The target is a RusA family crossover junction endodeoxyribonuclease from Actinomycetes.

Target sequence: MKFTVIGLPVSQGSKRHVGRGIMVESSKNLRPWRDSVTAEARIARDGQMDGALLVACDFYLPRPKGHYGTGRNQGVLKPTAPRHPAKKPDIDKLARAILDALSAAGVYGDDAQVVRLEATKHYVTEHEADPLDVPGVIVTVSQTRSTR

Starting minibinder sequence: QEEDEEEEFEESFEAMQQILVSLYNLAEEAGSERAREEYQRLREYILGMMRQYYKAWERRQRRQSRRQ

Modelled complex:
Amino acid sequence: MKFTVIGLPVSQGSKRHVGRGIMVESSKNLRPWRDSVTAEARIARDGQMDGALLVACDFYLPRPKGHYGTGRNQGVLKPTAPRHPAKKPDIDKLARAILDALSAAGVYGDDAQVVRLEATKHYVTEHEADPLDVPGVIVTVSQTRSTR
Amino acid sequence: QEEDEEEEFEESFEAMQQILVSLYNLAEEAGSERAREEYQRLREYILGMMRQYYKAWERRQRRQSRRQ
């Protein structure tokens, strides 16, 4: 199965003060993201998957404005702009939220069934060939073909 | 300042995600085929708004890089 979730990917354990003495931390932001993943997974699900599974997650994060040039190079990526988001959020914590959401959606009975996890962070791109032109994640869940 | 703009974007985008989740939960609680159909229509509308909001924000980021 394969599905897309549009939203800002959130990792487990992020906390922020939002002002006004409010201590509504990252659990607020994590729950909407995980619930969004769960909802999309339920829509895409065609029964529970048995056996050994591969999960692949491709996260797309917004690019900071500092990566773009100025003047004659406006809107053009700087030569020094990073290709991948080598900063927070941590990829393992992003993937953890996906695995928990898949379990909550009933895609599999136990995440111990996942024998291979592939996770990648990308910046959102705007070219026609790009898989996503907005922040989000593309999730693929497949069975490993072990006939022997 | 750059961090403040990213924070404002993140909060606004997440607010729209929260609306989607709340609508999904209401439709599931109702449990009727009509409620799920209404959710699908609202979902498409809100996802469209999220895309437009992101693209407007991203255009402003590129325009600010153009300044000076």
């Amino acid at each position: 199965m394969k599905f897309t979730v549009i939203g800002l990917p959130v990792s487990q354990g992020s906390k922020r003060h939002v002002g006004r003495g409010i201590m509504v931390e990252s659990s607020k932001n994590l729950r909407p993201w995980r619930d969004s993943v769960t909802a999309e997974a339920r829509i895409a699900r065609d029964g529970q998957m048995d056996g050994a599974l591969l999960v692949a997650c491709d996260f797309y994060l917004p690019r900071p404005k500092g990566h773009y040039g100025t003047g004659r190079n406006q809107g053009v990526l700087k030569p020094t702009a990073p290709r991948h988001p080598a900063k927070k959020p941590d990829i393992d914590k992003l993937a953890r939220a996906i695995l928990d959401a898949l379990s909550a959606a009933g895609v599999y009975g136990d995440d111990a069934q996942v024998v291979r996890l592939e996770a990648t962070k990308h910046y959102v791109t705007e070219h026609e060939a790009d898989p996503l032109d907005v922040p989000g994640v593309i999730v693929t869940v497949s069975q490993t073909r072990s006939t022997r | 300042q750059e961090e403040d703009e990213e924070e404002e974007f993140e909060e606004s985008f997440e607010a729209m995600q929260q609306i989607l989740v709340s609508l999904y939960n209401l439709a599931e609680e109702a449990g009727s085929e009509r409620a799920r159909e209404e959710y699908q229509r609202l979902r498409e509308y809100i996802l469209g708004m999220m895309r437009q909001y992101y693209k407007a924000w991203e255009r402003r980021q590129r325009r600010q890089s153009r300044r000076q």

All structures and binding effects here are model predictions, so experiments could show something different.

If we swap E2D, E14M and S65A into the starting binder, does its predicted hold on the target change? Yes, it improves, and this variant becomes the running best. In the binder's first helix, Asp2 adds a salt bridge to target Lys65, while Met14 trades a hydrogen bond with target Asn29 for nonpolar contact with Pro32. In the second helix, Ala65 rests against target Tyr68 as serine did. The changes arrive together, so none can take the credit.

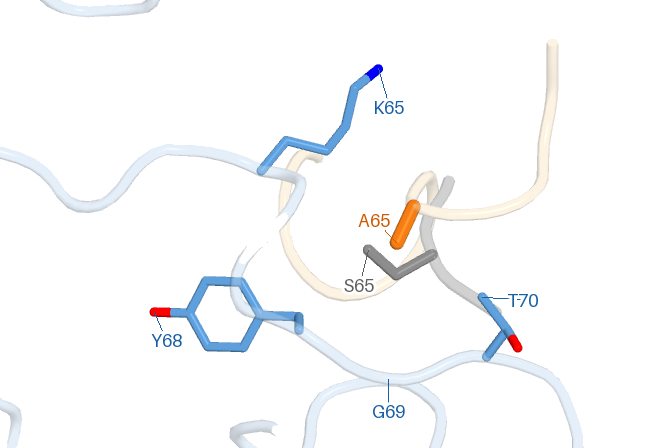
S65A beside target Lys65 and Tyr68, with the old side chain gray, the new one orange and target residues blue. These views use one predicted model apiece and draw its polar contacts as dashes; the description keeps to bonds found in a majority of the models.

Claim: the M14Y variant and the running best are predicted to bind about equally. True or false? True. The tyrosine leaves target Pro32 and lies against Leu8, Val10 and Asn29 instead, apparently an even exchange. Met14 stays.

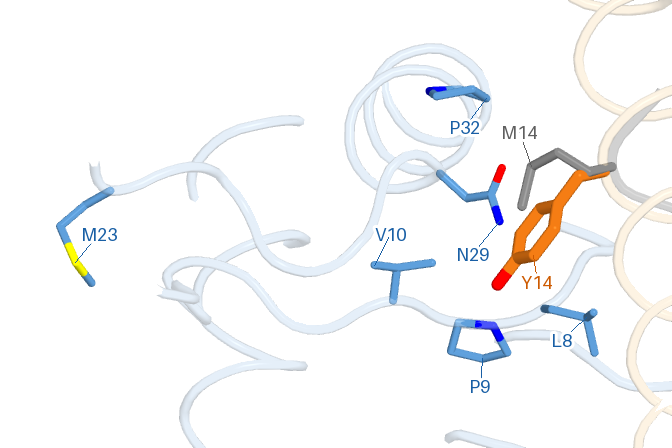
M14Y with target Leu8, Val10, Asn29 and Pro32.

Is the R51F variant predicted to bind less well than the running best? No, comparable binding is predicted. In the binder's second helix, Arg51 touches target Ile6 and Val134; phenylalanine keeps Val134 and swaps Ile6 for Asp133. The positive charge seems dispensable, but a ring offers no advantage, and Arg51 remains.

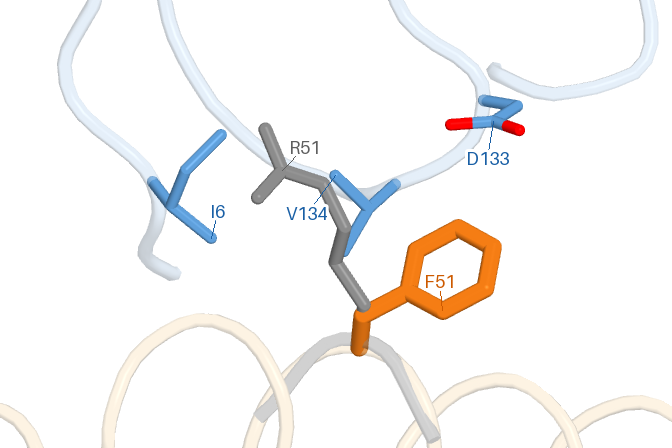
R51F with target Ile6, Asp133 and Val134.

Verdict on F13I? Neutral, by prediction. The binder's Phe13 spans target Ile6, Gly7, Leu8 and Pro135, whereas the smaller isoleucine reaches only Gly7 and Leu8. Nonpolar contact with that pair may be enough. Phe13 is retained.

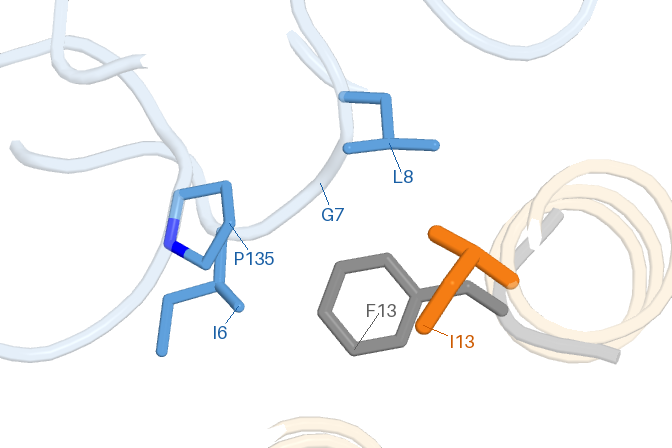
F13I with target Ile6, Gly7, Leu8 and Pro135.

Would Y54W, E58N and A65L together disrupt binding? No, modelled binding looks undisturbed. The binder's Trp54 keeps tyrosine's contacts with target Val124, Val134 and Pro135, adding Pro62 and a hydrogen bond to the Asp133 backbone. Asn58 hydrogen-bonds to target Glu126 instead of Tyr68, removing a repulsion, but Leu65 loses touch with Tyr68. Gains and losses may cancel, and none of these changes is kept.

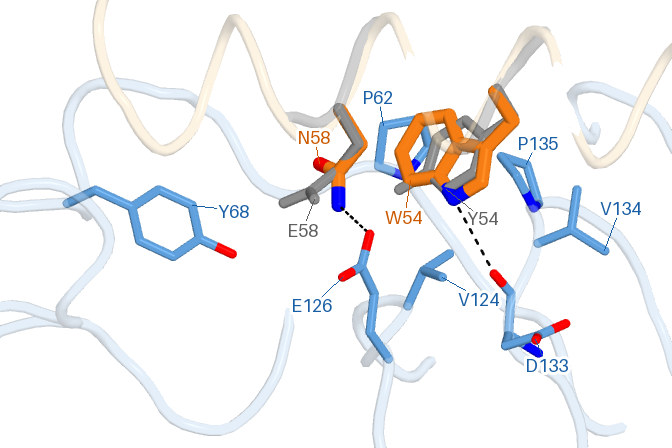
Y54W and E58N with target Pro62, Tyr68, Glu126, Asp133 and Val134.

With E3K, E10D and F13Y, does the binder hold on any differently? Yes, it is predicted to lose hold, so the running best stands. Binder position 3 has no lasting target contact either way, and Asp10 meets target Leu8 as glutamate did. Tyr13 keeps only Gly7 from phenylalanine's patch. Its hydroxyl may suit that nonpolar surface poorly, though this round does not isolate it.

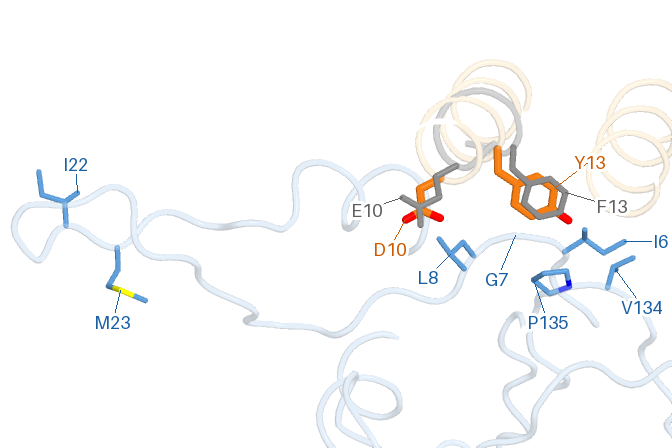
F13Y and E10D with target Ile6, Gly7, Leu8 and Pro135.

Claim: Q17M leaves predicted binding about where it is. True or false? False; the variant binds better in the model and becomes the running best. In the binder's first helix, Gln17 touches target Gly7 and hydrogen-bonds to the Leu8 backbone. Methionine instead settles against Pro32, Trp33 and Ser36 on a target helix, while the binder's Met14 picks up Gly7. Burying a flexible, nonpolar side chain beside proline and tryptophan probably outweighs the lost hydrogen bond.

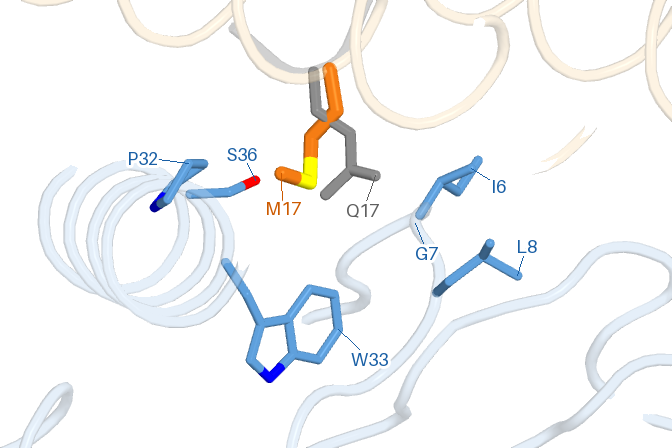
Q17M with target Gly7, Leu8, Pro32, Trp33 and Ser36.

Would one expect F13W, Y24W and A65Q together to weaken binding? Yes, much weaker binding is expected, and all three are dropped. Beforehand, the binder's Phe13 covers target Gly7, Leu8 and Pro135, Tyr24 lies on Ala39, Arg42 and Ile43, and Ala65 grazes Lys65 and Thr70. The variant cannot be placed reliably on the target, so its contacts are unknown. The bulky tryptophans may not fit, but that is a guess.

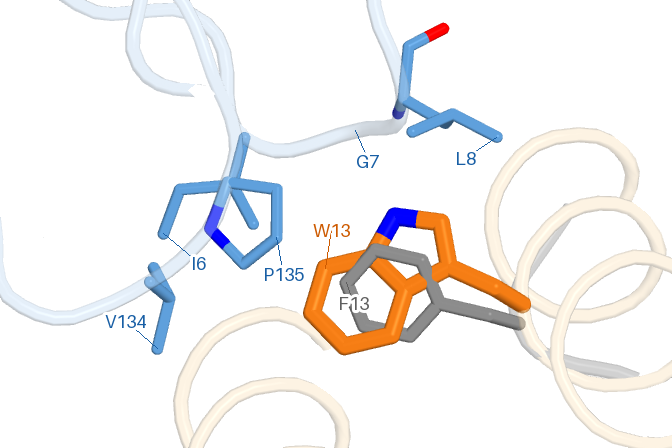
F13W with target Gly7, Leu8 and Pro135.

Verdict on D4E? The prediction is neutral. Near the start of the binder's first helix, neither acidic side chain makes lasting contact with the target, so the extra length probably has nothing to act on. Asp4 stays.

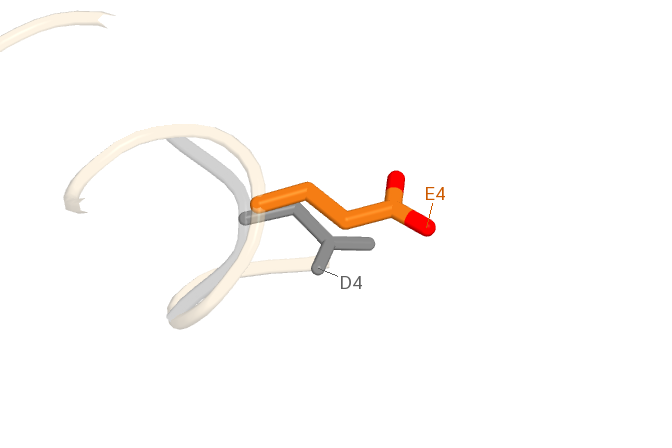
D4E, with no target residue close enough to be drawn.

Would combining D4E, M14I and R62I disrupt binding? Yes, predicted binding suffers, and the set is discarded. The binder's Glu4 remains off the interface. Ile14 keeps target Leu8 and Asn29 but exchanges Gly7 for Pro32, and binder Met17 slips off target Ser36. Ile62 still meets target Tyr68 and Gly75 but cannot form arginine's salt bridge with Glu126. Since D4E alone is neutral, suspicion falls on the isoleucines or the combination.

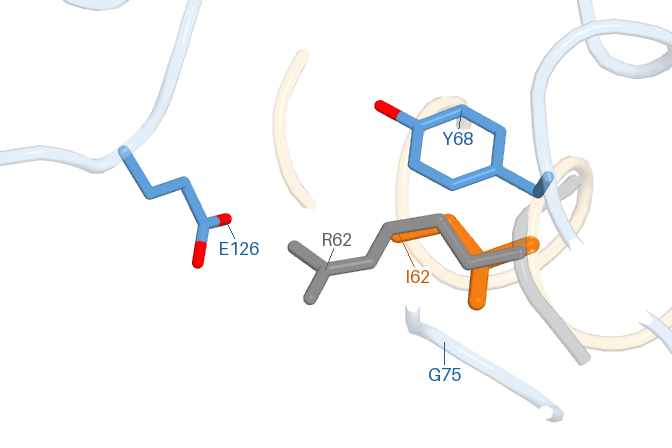
R62I with target Tyr68, Gly75 and Glu126.

If we swap in R62I alone, does the hold change? Not really; it is computed to be much as before, and Arg62 stays for this round. Isoleucine keeps target Tyr68 but loses Gly75 and the Glu126 salt bridge. A new bridge from binder Arg51 to target Asp133 may compensate. R62I by itself therefore does not explain the previous round's decline.

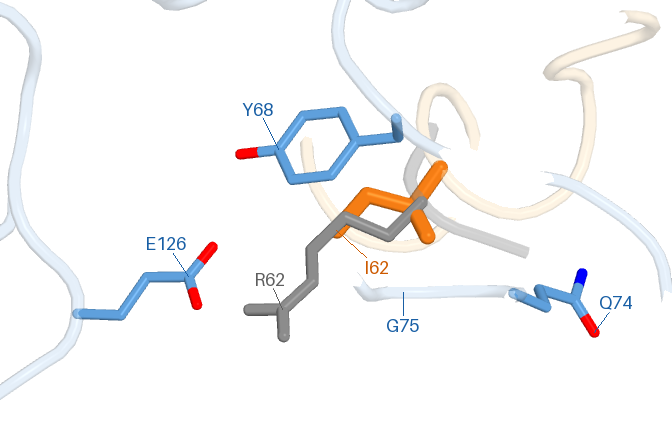
R62I with target Tyr68, Gln74, Gly75 and Glu126.

Claim: a variant with E58K, R62I and R66G matches the running best in predicted binding. True or false? False; it is predicted to bind better and becomes the running best. The binder's Glu58 hydrogen-bonds to target Tyr68 but sits near the like-charged Glu126. Lysine removes that repulsion and hydrogen-bonds to the backbone of target Arg63. Ile62 rests on Tyr68, and Gly66 forms a backbone-to-backbone hydrogen bond with target Gly71, which arginine only brushed. With R62I neutral alone, the gain likely involves one or both of its companions.

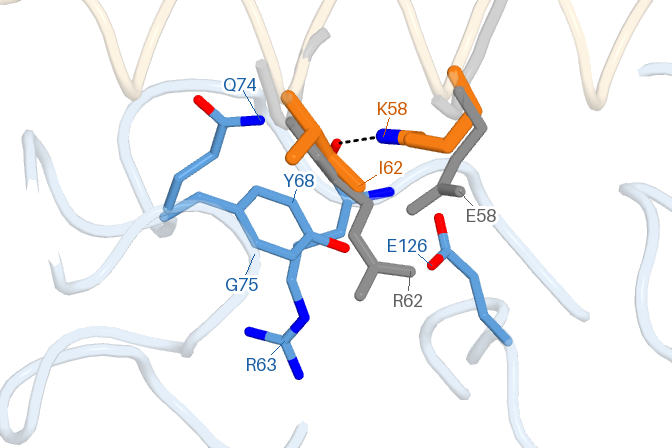
R62I and E58K with target Arg63, Tyr68, Gly75 and Glu126.

Would a variant with M14I, Q40L and L47H be predicted to bind less well? No, similar binding is expected, and the running best is unchanged. The binder's Ile14 again trades target Gly7 for Pro32. In the second helix, Leu40 makes fuller contact with target Ile43 than glutamine did, and His47 takes over leucine's place on Ile6. M14I is thus tolerable in this company, which leaves the earlier decline without a single clear cause.

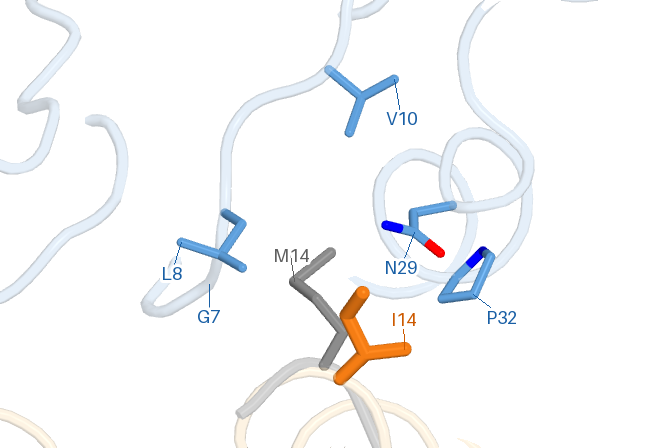
M14I with target Gly7, Leu8, Asn29 and Pro32.

Verdict on Q18E, R34E and W57Y? Neutral in the model, so they are not adopted. The binder's Glu18 leans on target Pro32 as glutamine did, position 34 stays clear of the target, and Tyr57 gives up only tryptophan's faint touch on target Pro62. Little at the interface changes, which fits the result.

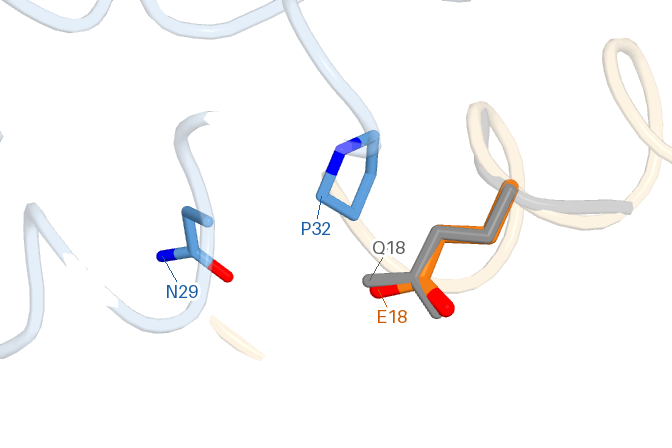
Q18E with target Asn29 and Pro32.

Would F13L, Q18M and Q64E disrupt binding? Yes, modelled binding weakens, and they are set aside. The binder's Met18 preserves the contact with target Pro32, and Glu64 turns a hydrogen bond with target Lys65 into a salt bridge. However, Leu13 only skims Leu8, where phenylalanine covered a whole patch. Binder Met14 also loses target Gly7 and Leu8, and Met17 loses Pro32. This loosening of the first helix plausibly explains the decline, though it cannot be pinned on F13L alone.

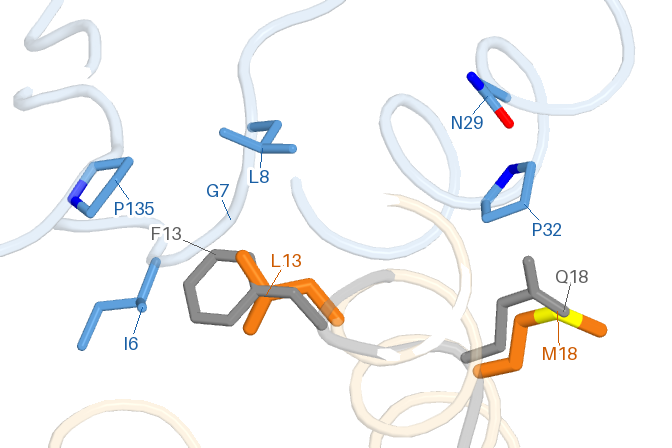
F13L and Q18M with target Ile6, Gly7, Leu8, Pro32 and Pro135.

If we swap in E10L, K55R and Q68N, does the binder hold on any differently? Yes, its predicted hold is far weaker, and the running best stands. Like the residues they replace, the binder's Leu10 touches target Leu8, Arg55 forms a salt bridge with Asp133, and Asn68, at the binder's tip, grazes Thr70. Binder Met14 loses target Gly7, but the contacts do not explain so large a drop.

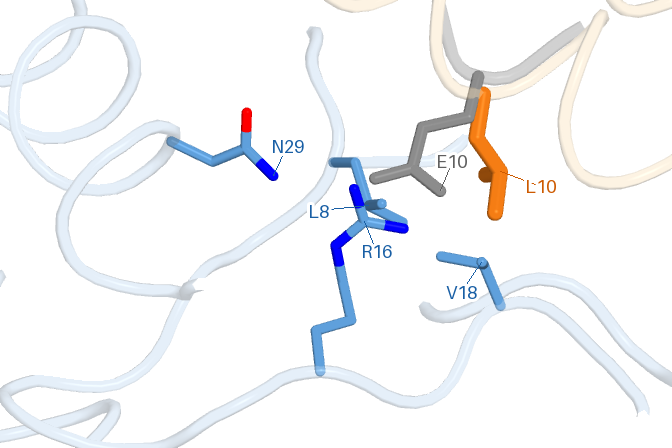
E10L with target Leu8, Arg16, Val18 and Asn29.

The best design overall carries E2D, E14M, Q17M, E58K, R62I, S65A and R66G. It is predicted to bind far better than the start, with a confidently modelled interface.

Final sequence: QDEDEEEEFEESFMAMMQILVSLYNLAEEAGSERAREEYQRLREYILGMMRQYYKAWKRRQIRQAGRQ

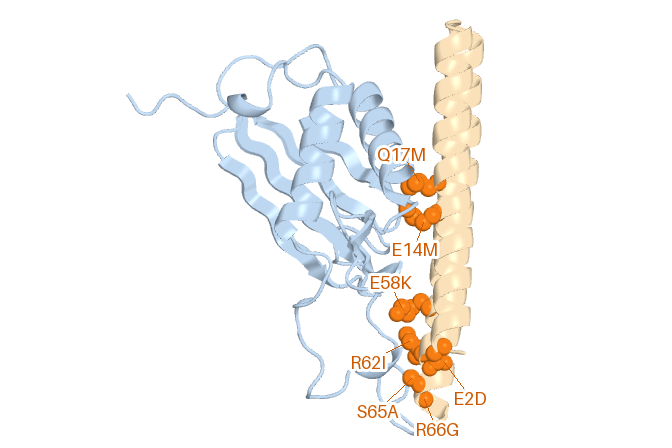
The whole final complex, with the target pale blue, the binder pale orange and side chains that differ from the start as orange spheres.

The predictions favor a nonpolar face on the binder's first helix. Methionine at 17, against target Pro32, Trp33 and Ser36, is the one change shown to help by itself. Beside it, phenylalanine or isoleucine at 13 and methionine or tyrosine at 14 cover the target loop around Leu8, while Tyr24 lies on target Ala39, Arg42 and Ile43. On the second helix, binder Leu47 and Met50 meet target Ile6, and an aromatic ring at 54 covers Val124, Val134 and Pro135.

Around this core, the favored design pairs binder Asp2, Arg43 and Lys55 with target Lys65, Glu40 and Asp133, respectively. It also combines Lys58, Ile62 and Gly66, leaving no acid at 58 to repel target Glu126. The predictions discourage tyrosine, leucine or tryptophan at 13, tryptophan at 24, and replacing Glu10 or Lys55, although each of these warnings comes from changes made in groups.